Target, a Cupin domain protein from Burkholderiales: MTPEYKIQFEQMEWVEVGDGMRFKRFQQDELQLRLVEWDKAMVHPNWCLKGHIGYMVEGEVEIDIAGKVFNYKKGDVFVLPDGEAHKHRPKVLTEKAQFFAVEKVS

Starting nanobody, numbered sequentially along the chain: EVQLQASGGGLVQAGGSLRLSCAASGRTSFEIIMAWFRQAPGKEREFVTAIRLYNGKTSYTDSVKGRFTISRDNAKNTVYLEMNSLKPEDTAVYYCATDSRGGPVPLSKEEEYNYWGQGTQVTVSS

Predicted complex (target, then binder):
């Protein structure tokens, strides 16, 4: 099986979730790559327990990580392990925020 | 990984009601989508209903519209299926399923769900 060495998000369709969220997703083996875009309509109803490693492409967010709040802006990297100890909830601070993330699919 | 616990099945007479629940635990995401599928004896598993926990958008297969209602409790990562006006044709094992990778589109595609519960038996007698 030949892996993809170059992923062109520009050539992919957005998955329009609605209510301030859309993304593009590519999965190869155990990993998925996402380009995620949020706006201020994004309301965070739940803690996320799924780990992410991501890079802020644009905008600014706060992420509540198990009760501690961190700020991330363009150029910053967030590193969030799996599990309850690292549960997190984001809040969009700018009109729009966009990040690239690598995540385990299983 | 994500674990799903389904419950609430049983035996009822035609016209009766049941309420199923499915709780998700483990490596869950706020983008979680939870669905119910069912499999009658000798038949392929079929989509029943789904709900996107983030914004509550739902989808139903035609044969259950108006009779079944899916709802959510986001604080518990749990969905409920209220089944009313049950018919013998609703007899099946009901499975809950989820995809914590960012969710399937469209919601009815079985192959897009990567975690499945054990199922709960619903039997509707005539």
């Amino acid at each position: 099986m030949t892996p993809e060495y170059k992923i062109q998000f520009e050539q992919m369709e957005w998955v329009e979730v609605g209510d301030g969220m859309r993304f593009k997703r590519f999965q190869q083996d155990e990993l998925q790559l996402r380009l995620v875009e949020w706006d201020k309509a994004m309301v965070h109803p739940n803690w996320c327990l799924k780990g992410h490693i991501g890079y802020m492409v644009e905008g600014e967010v706060e992420i509540d990580i198990a009760g501690k709040v961190f700020n991330y802006k363009k150029g910053d990297v967030f590193v969030l392990p799996d599990g309850e100890a690292h549960k997190h909830r984001p809040k969009v601070l700018t009109e729009k925020a966009q990040f690239f993330a690598v995540e385990k699919v299983s | 990984e994500v674990q799903l616990q389904a419950s609430g099945g049983g035996l009822v007479q035609a016209g009766g009601s049941l309420r199923l629940s499915c709780a998700a635990s483990g490596r869950t995401s706020f983008e979680i989508i939870m669905a119910w599928f069912r499999q009658a004896p000798g038949k392929e598993r079929e989509f029943v209903t789904a709900i996107r926990l983030y914004n509550g958008k739902t989808s139903y297969t035609d044969s259950v519209k108006g009779r079944f209602t899916i709802s959510r409790d986001n604080a518990k990562n749990t969905v409920y299926l209220e089944m009313n006006s049950l018919k013998p044709e609703d007899t099946a094992v009901y499975y809950c399923a989820t995809d914590s990778r960012g969710g399937p589109v469209p919601l009815s595609k079985e192959e897009e769900y990567n975690y499945w519960g054990q199922g709960t038996q619903v039997t509707v007698s005539s």

All structures and binding changes here are a computational model's predictions, not experimental observations.

## Candidate 1: S100D

S100D is expected to improve binding. In CDR3, S100 only grazes target K50, whereas the aspartate forms a salt bridge and a backbone hydrogen bond with it. Pairing an acid with this nearby lysine probably explains the gain. The edit is kept, and this candidate becomes the template, the best design so far and the base for further edits.

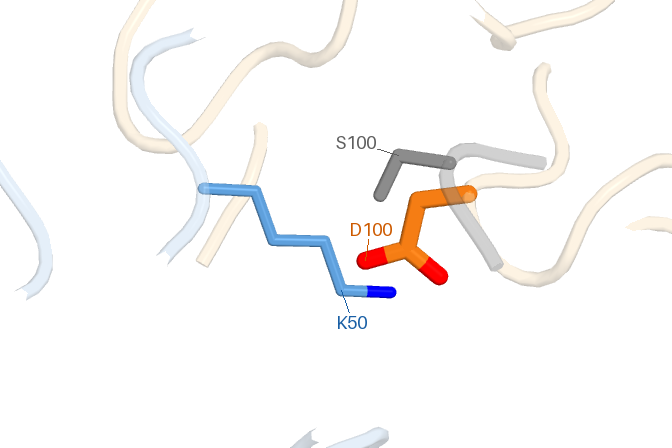
S100D beside target K50, with the old side chain gray, the new one orange and the target residue blue. Only one of the repeated predictions is pictured each time, with dashes for its possible hydrogen bonds; some don't hold up in repeat predictions, and the text doesn't count them.

## Candidate 2: E31R

The E31R candidate is set against the template, and its predicted binding is far inferior. E31 in CDR1 rests against target M21 and forms a salt bridge with target R34. With arginine, the model finds no reliable pose, plausibly because an attraction has become a repulsion between positive charges. E31 stays.

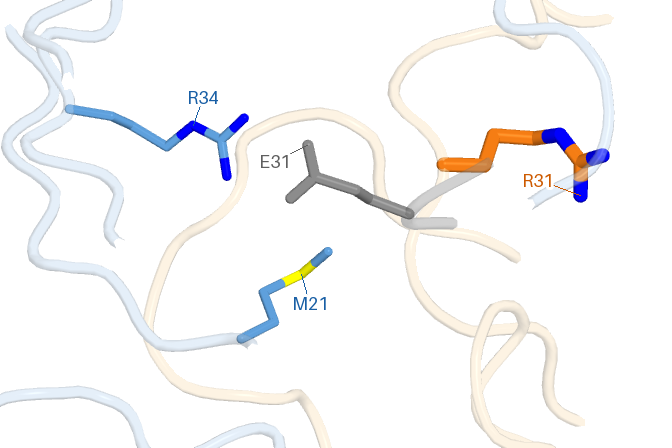
E31R laid onto the template's pose, with target M21 and R34.

## Candidate 3: Y54I

Y54I leaves the binder's modelled hold on the target looser than the template's. Y54 in CDR2 lies against target V17, D19, M21 and M42 and hydrogen-bonds to the target backbone at D19 and V43. Isoleucine touches only target M21 and H44. It lacks both the broad ring and the hydroxyl, and the lost packing and hydrogen bonds likely account for the drop. Y54 stays.

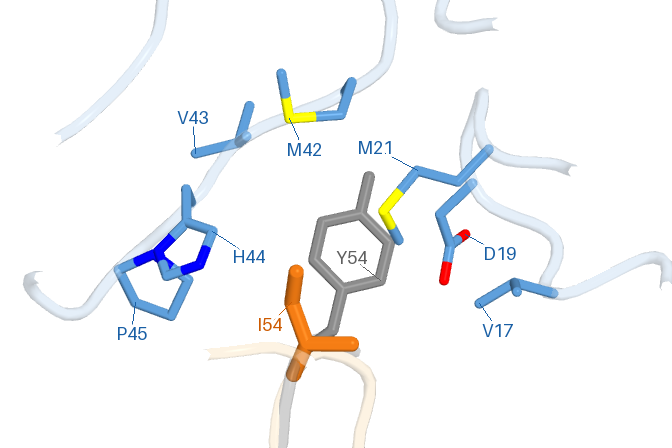
Y54I among target V17, D19, M21, M42, V43 and H44.

## Candidate 4: T28S

In the presence of T28S, predicted binding appears greatly diminished. T28 in CDR1 bonds backbone to backbone with target L49 and K50, while the serine version cannot be placed with confidence. Serine has the same backbone atoms, so the contacts alone do not explain this. Threonine's branched side chain may help hold the loop in shape. The edit is dropped.

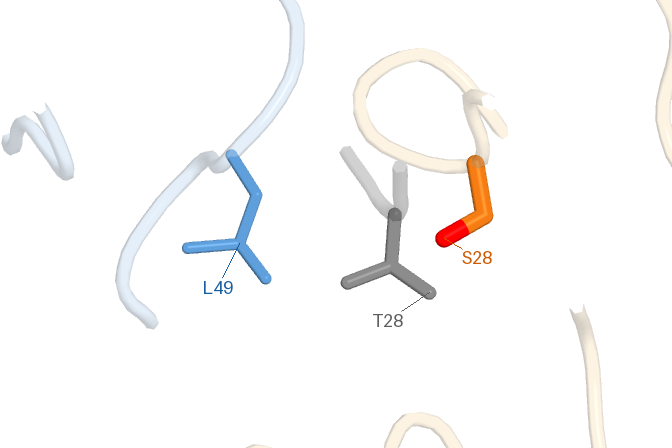
T28S next to target L49.

## Candidate 5: F30D, D100I, R101S, Y115I

Together, F30D, D100I, R101S and Y115I are expected to weaken binding severely. In the template, F30 of CDR1 nestles among target M21, P45, C48 and P90. In CDR3, D100 pairs with target K50, R101 bonds to target Q27 and Q32, and Y115 bonds to target S106. The candidate has no dependable pose. A charge in a hydrophobic pocket and the loss of polar partners could both be costly, but their effects cannot be separated. None of the edits is kept.

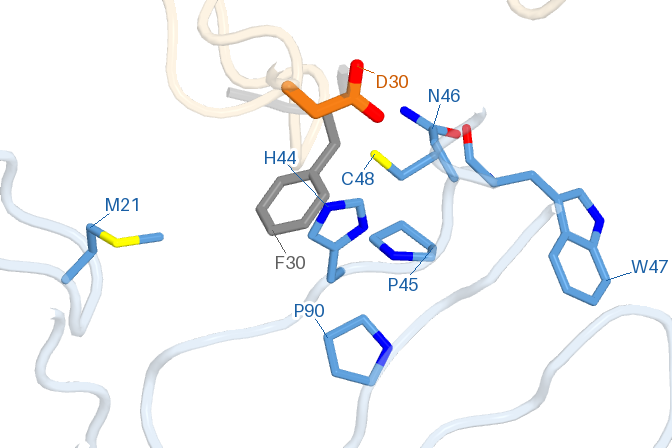
F30D surrounded by target M21, P45, C48 and P90.

## Candidate 6: R27L, Y54W, D100E, G103S

The candidate carrying R27L, Y54W, D100E and G103S is compared with the template, and its computed binding is much poorer. Leucine cannot keep the salt bridge from R27 in CDR1 to target D82. Tryptophan replaces the hydroxyl-bearing ring of Y54, glutamate lengthens the acid facing target K50, and serine adds a side chain in CDR3 near target R25. With no trustworthy pose, the cause remains open, and the template stands.

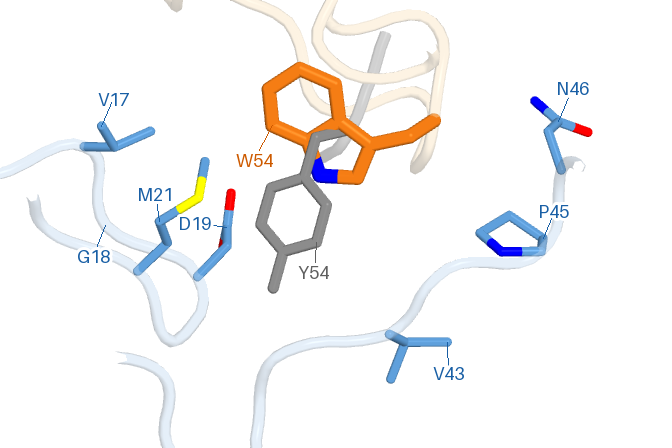
Y54W near target V17, D19, M21 and V43.

## Candidate 7: R52Y

R52Y leaves the predicted grip on the target weaker than the template's. At this CDR2 position, arginine and tyrosine both lean on target V17. Elsewhere, binder F30 loses touch with target M21, and binder R101 gains packing against target R25. These shifts do not clearly explain the result, though a rigid ring may fit less easily than a flexible chain. R52 stays.

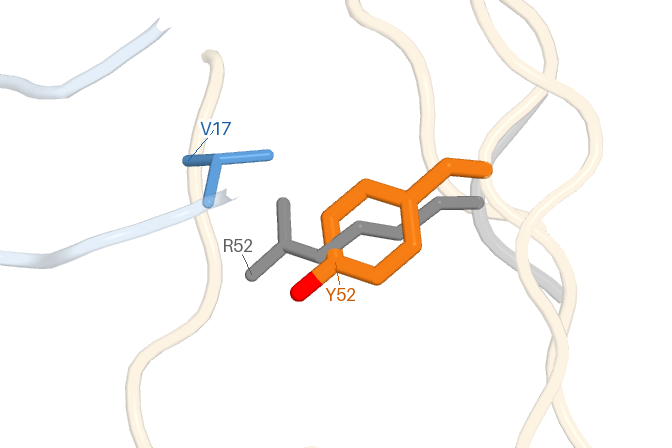
R52Y beside target V17.

## Candidate 8: F30Y, K57R, R101W, G102S

With F30Y, K57R, R101W and G102S present, modelled binding appears sharply reduced. F30Y brings a hydroxyl into a largely nonpolar pocket, and K57R alters the CDR2 partner of target D19. R101W removes the side chain that bonds to target Q27, while G102S adds bulk near target F23 and R34. No convincing complex emerges to show which matters most, and all are discarded.

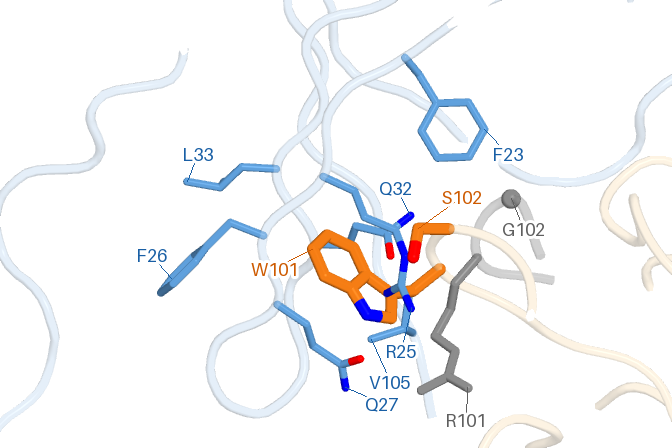
R101W and G102S laid onto the template's pose, near target F23, R25, Q27, Q32 and V105.

## Candidate 9: F30V

F30V is expected to weaken binding greatly. The ring of binder F30 reaches target M21, P45, C48 and P90, and with valine the model no longer settles on a pose. Valine is hydrophobic too, so this pocket seems to need size and reach as well as a nonpolar surface. F30 stays.

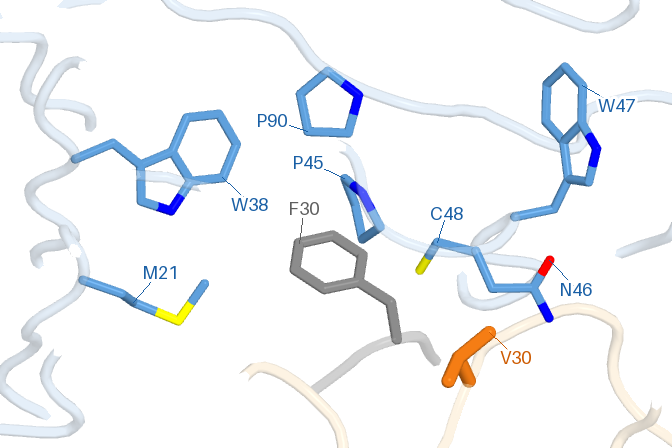
F30V laid onto the template's pose, among target M21, W38, P45, C48 and P90.

## Candidate 10: S29T, R52Y, G102S, V105T

The combination of S29T, R52Y, G102S and V105T is set against the template, and its predicted binding proves far inferior. Binder S29 rests on target K50 and binder R52 on target V17. In CDR3, G102 skims target F23 and R34, and the binder's V105 skims target V15. The new arrangement is too uncertain to read. R52Y alone does less harm, so the other edits probably add to the loss. None carries forward.

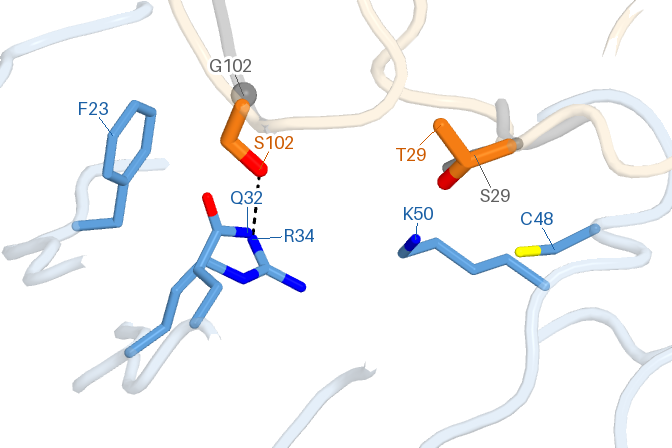
G102S and S29T with target F23, Q32, R34, C48 and K50.

## Candidate 11: F30L

F30L leaves the computed hold on the target looser than the template's. Leucine keeps target P45 and picks up target H44 and N46, but gives up target M21, C48 and P90. It fares better than valine, which suggests that a longer aliphatic side chain partly substitutes for the ring without spanning the pocket. The template keeps F30.

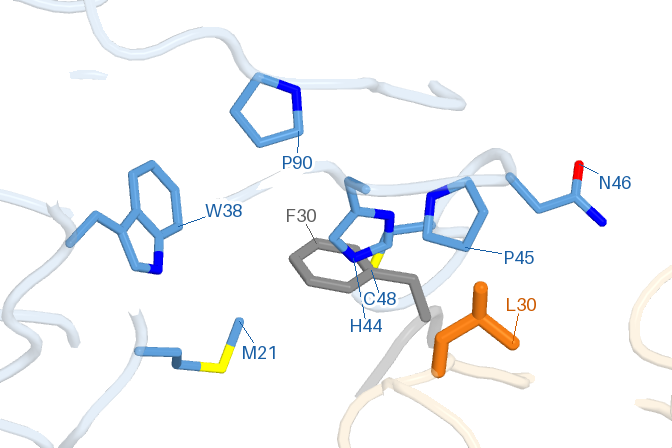
F30L among target M21, H44, P45, N46, C48 and P90.

## Candidate 12: G26L

In the presence of G26L, predicted binding appears diminished. G26 in CDR1 only brushes target L49, and leucine finds no lasting contact. Its neighbour, binder R27, loses its packing against target K50 and D82 and its hydrogen bond to the backbone of target K104. Glycine may permit a loop shape that positions the next residue. G26 stays.

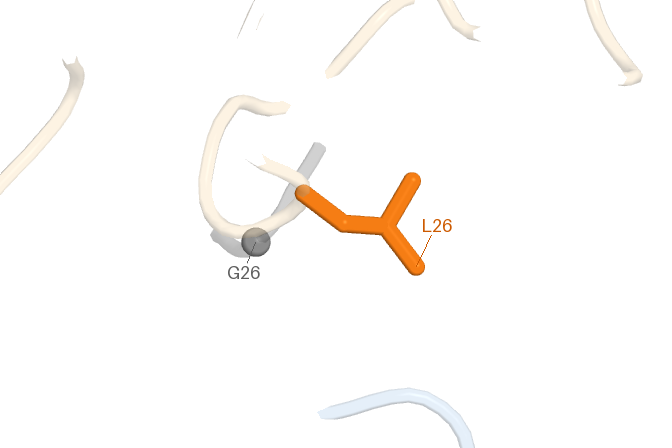
G26L, with no target residue close enough to be drawn.

## Candidate 13: R52V

R52V is expected to weaken binding by a wide margin. Binder R52 lies against target V17, and the valine version yields no reliable pose. That modest contact hardly explains so large a loss. Since tyrosine still reaches target V17 and costs less, side-chain length may matter here. The edit is dropped.

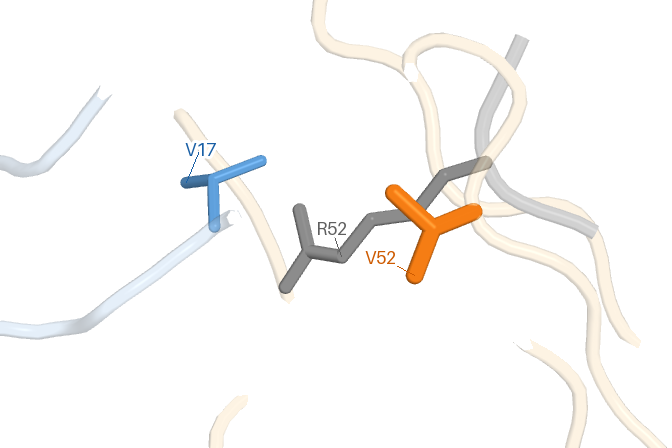
R52V beside target V17.

## Candidate 14: T28Q

The T28Q candidate is weighed against the template, and its modelled binding is inferior. The backbone hydrogen bonds from binder T28 to target L49 and K50 give way to a glancing contact with that lysine. In CDR2, Y54 and N55 also lose hold of target V17. Like serine, glutamine lacks a branch at the beta carbon, which supports the idea that branching steadies this stretch of backbone. T28 stays.

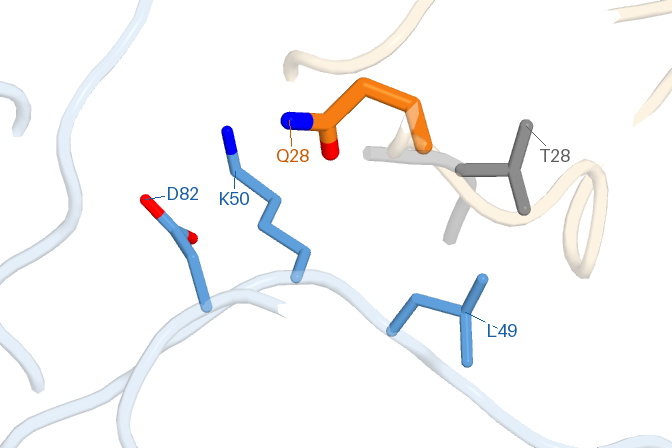
T28Q near target L49, K50 and D82.

## Candidate 15: R27Y

R27Y leaves the binder's predicted hold on the target tighter than the template's. R27 in CDR1 touches target K50, forms a salt bridge with target D82 and bonds to the backbone of target K104. Tyrosine instead lies against target D82 and G83. Binder F30 also gains target M42, while binder D100 loses its backbone bond to target K50.

A flat, neutral ring may suit this loop better than a positive charge close to the target's lysines, even at the price of a salt bridge. The candidate becomes the template, carrying S100D and R27Y.

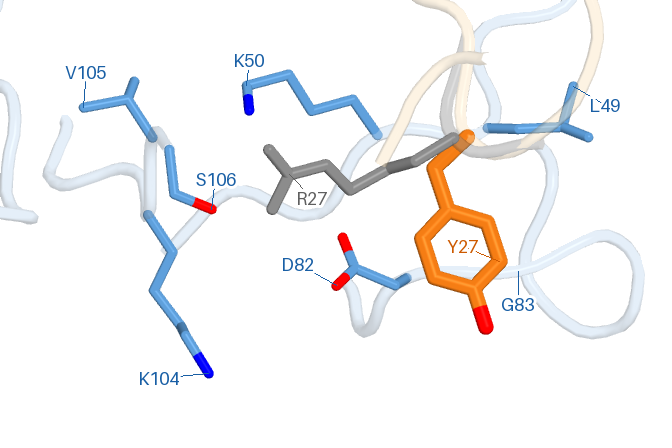
R27Y with target K50, D82, G83 and K104.

## Candidate 16: T28I, F30W, I33A, P104A

With T28I, F30W, I33A and P104A in place, computed binding appears enhanced. Binder W30 keeps the phenylalanine's contacts with target M21, M42, P45, N46, C48 and P90 and also reaches target W38. Binder I28, beta-branched like threonine, preserves the backbone bond to target L49. Binder positions 33 in CDR1 and 104 in CDR3 make no persistent target contact before or after.

Fuller occupation of the pocket is a plausible reason for the gain, but no edit is tested alone, so none can take the credit. All four enter the template.

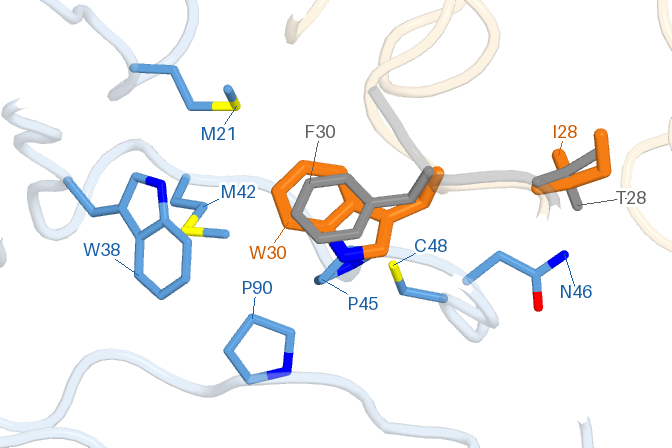
F30W and T28I, with target M21, W38, M42, P45, N46, C48 and P90.

## Candidate 17: Y27R, I32A, R101F, V105I

Y27R, I32A, R101F and V105I are together expected to weaken binding substantially. Binder R27 regains the salt bridge with target D82 but sits near the like charge of target K50. Binder F101 presses against target Q32, K50, E103 and V105, without the arginine's hydrogen bonds to target R25, Q27, Q32 and S106. Binder I105 keeps target V15 and adds V17, while binder position 32 still has no stable contact. Undoing R27Y and losing the polar network are likely contributors, though neither is isolated here. The template stands.

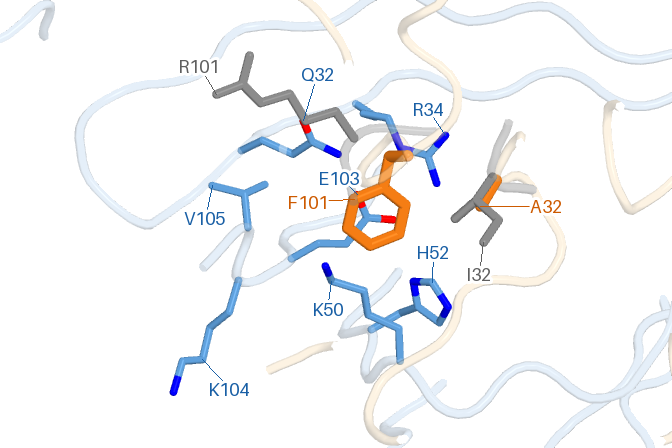
R101F and I32A, with target Q32, R34, K50, E103 and V105.

## Candidate 18: Y54K

The Y54K candidate is set against the template, and its predicted binding is far inferior. Lysine keeps the hydrogen bonds to the target backbone at D19 and V43, but loses the tyrosine's packing against target D19, M42 and V43. Hydrogen bonds alone therefore seem insufficient, and the added charge may also be unwelcome. Taken with Y54I, this suggests that the site rewards a ring and a polar tip together. Y54 stays.

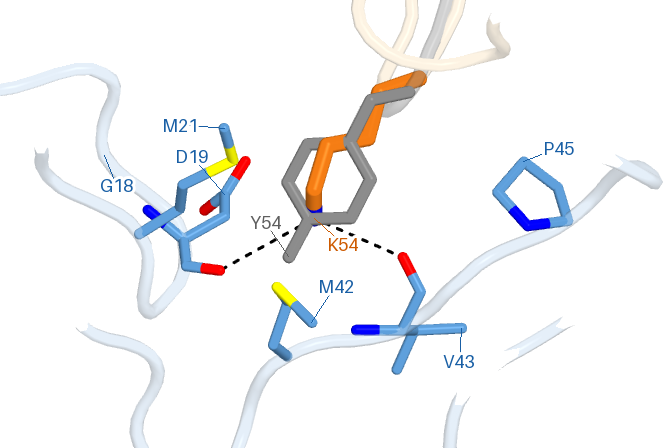
Y54K among target D19, M21, M42 and V43.

## Candidate 19: W30Y, Y54F, G102D, G103S

In the presence of W30Y, Y54F, G102D and G103S, modelled binding appears greatly diminished. Binder Y30 touches target H44, N46 and C48, leaving much of the tryptophan's pocket uncontacted. Binder F54 shifts to target V17 and M21 and loses the hydrogen bonds to the target backbone. In CDR3, where both glycines only graze the target, D102 gains packing against target F23 and a salt bridge with target R34, while S103 remains marginal. The losses at the aromatic positions may outweigh the new salt bridge, but the edits cannot be judged separately. None is kept.

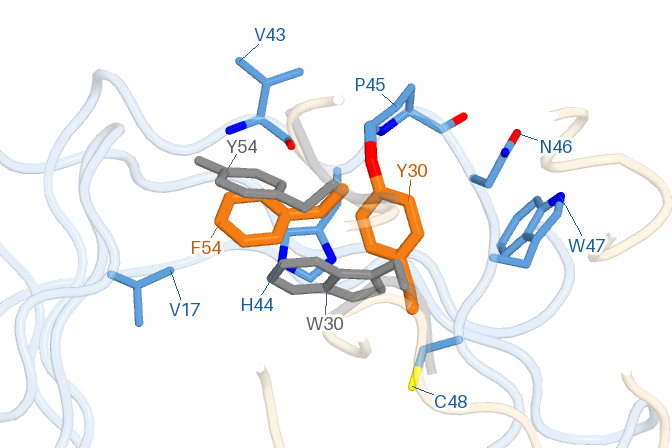
W30Y and Y54F, with target V17, V43, H44, N46 and C48.

## What the predictions favor

The best design is candidate 16, which carries R27Y, T28I, F30W, I33A, S100D and P104A and is predicted to bind far better than the starting nanobody.

Its sequence: EVQLQASGGGLVQAGGSLRLSCAASGYISWEIAMAWFRQAPGKEREFVTAIRLYNGKTSYTDSVKGRFTISRDNAKNTVYLEMNSLKPEDTAVYYCATDDRGGAVPLSKEEEYNYWGQGTQVTVSS

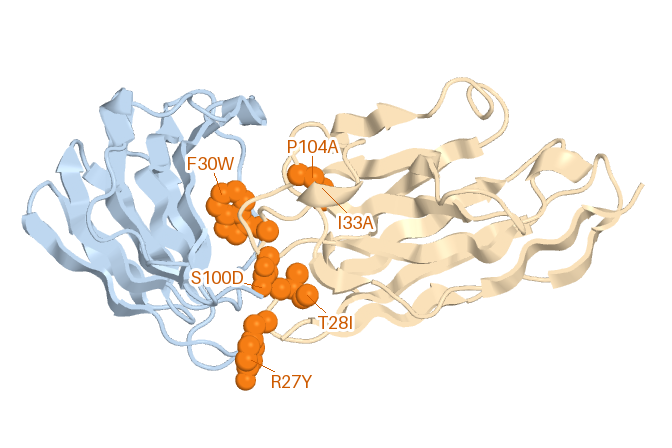
The whole final complex, with the target pale blue, the binder pale orange and the side chains that differ from the start as orange spheres.

In CDR1, the predictions favor a large hydrophobic aromatic at position 30, in the pocket lined by target M21, W38, M42, P45, C48 and P90. Phenylalanine outperforms leucine and valine, and tryptophan belongs to the best combination. They also favor tyrosine at 27 against target D82 and G83, glycine at 26, and glutamate at 31 opposite target R34. Position 28 appears to need a beta-branched residue, threonine or isoleucine, to support backbone pairing with target L49.

In CDR2, the preferred residues are arginine at 52, against target V17, and tyrosine at 54, which combines packing with hydrogen bonds to the target backbone at D19 and V43.

In CDR3, aspartate is favored over serine at 100. It first pairs with target K50, although in the final design it contacts target V105 and S106 instead. Binder R101 ties together target R25, Q27, Q32 and S106. Every candidate replacing it is predicted to bind far worse, but each also carries other edits.

The predictions argue against shrinking binder positions 30 or 52, placing a positive charge at 31, using an unbranched side chain at 28, adding bulk at 26, or giving position 54 a side chain that offers only packing or only hydrogen bonds.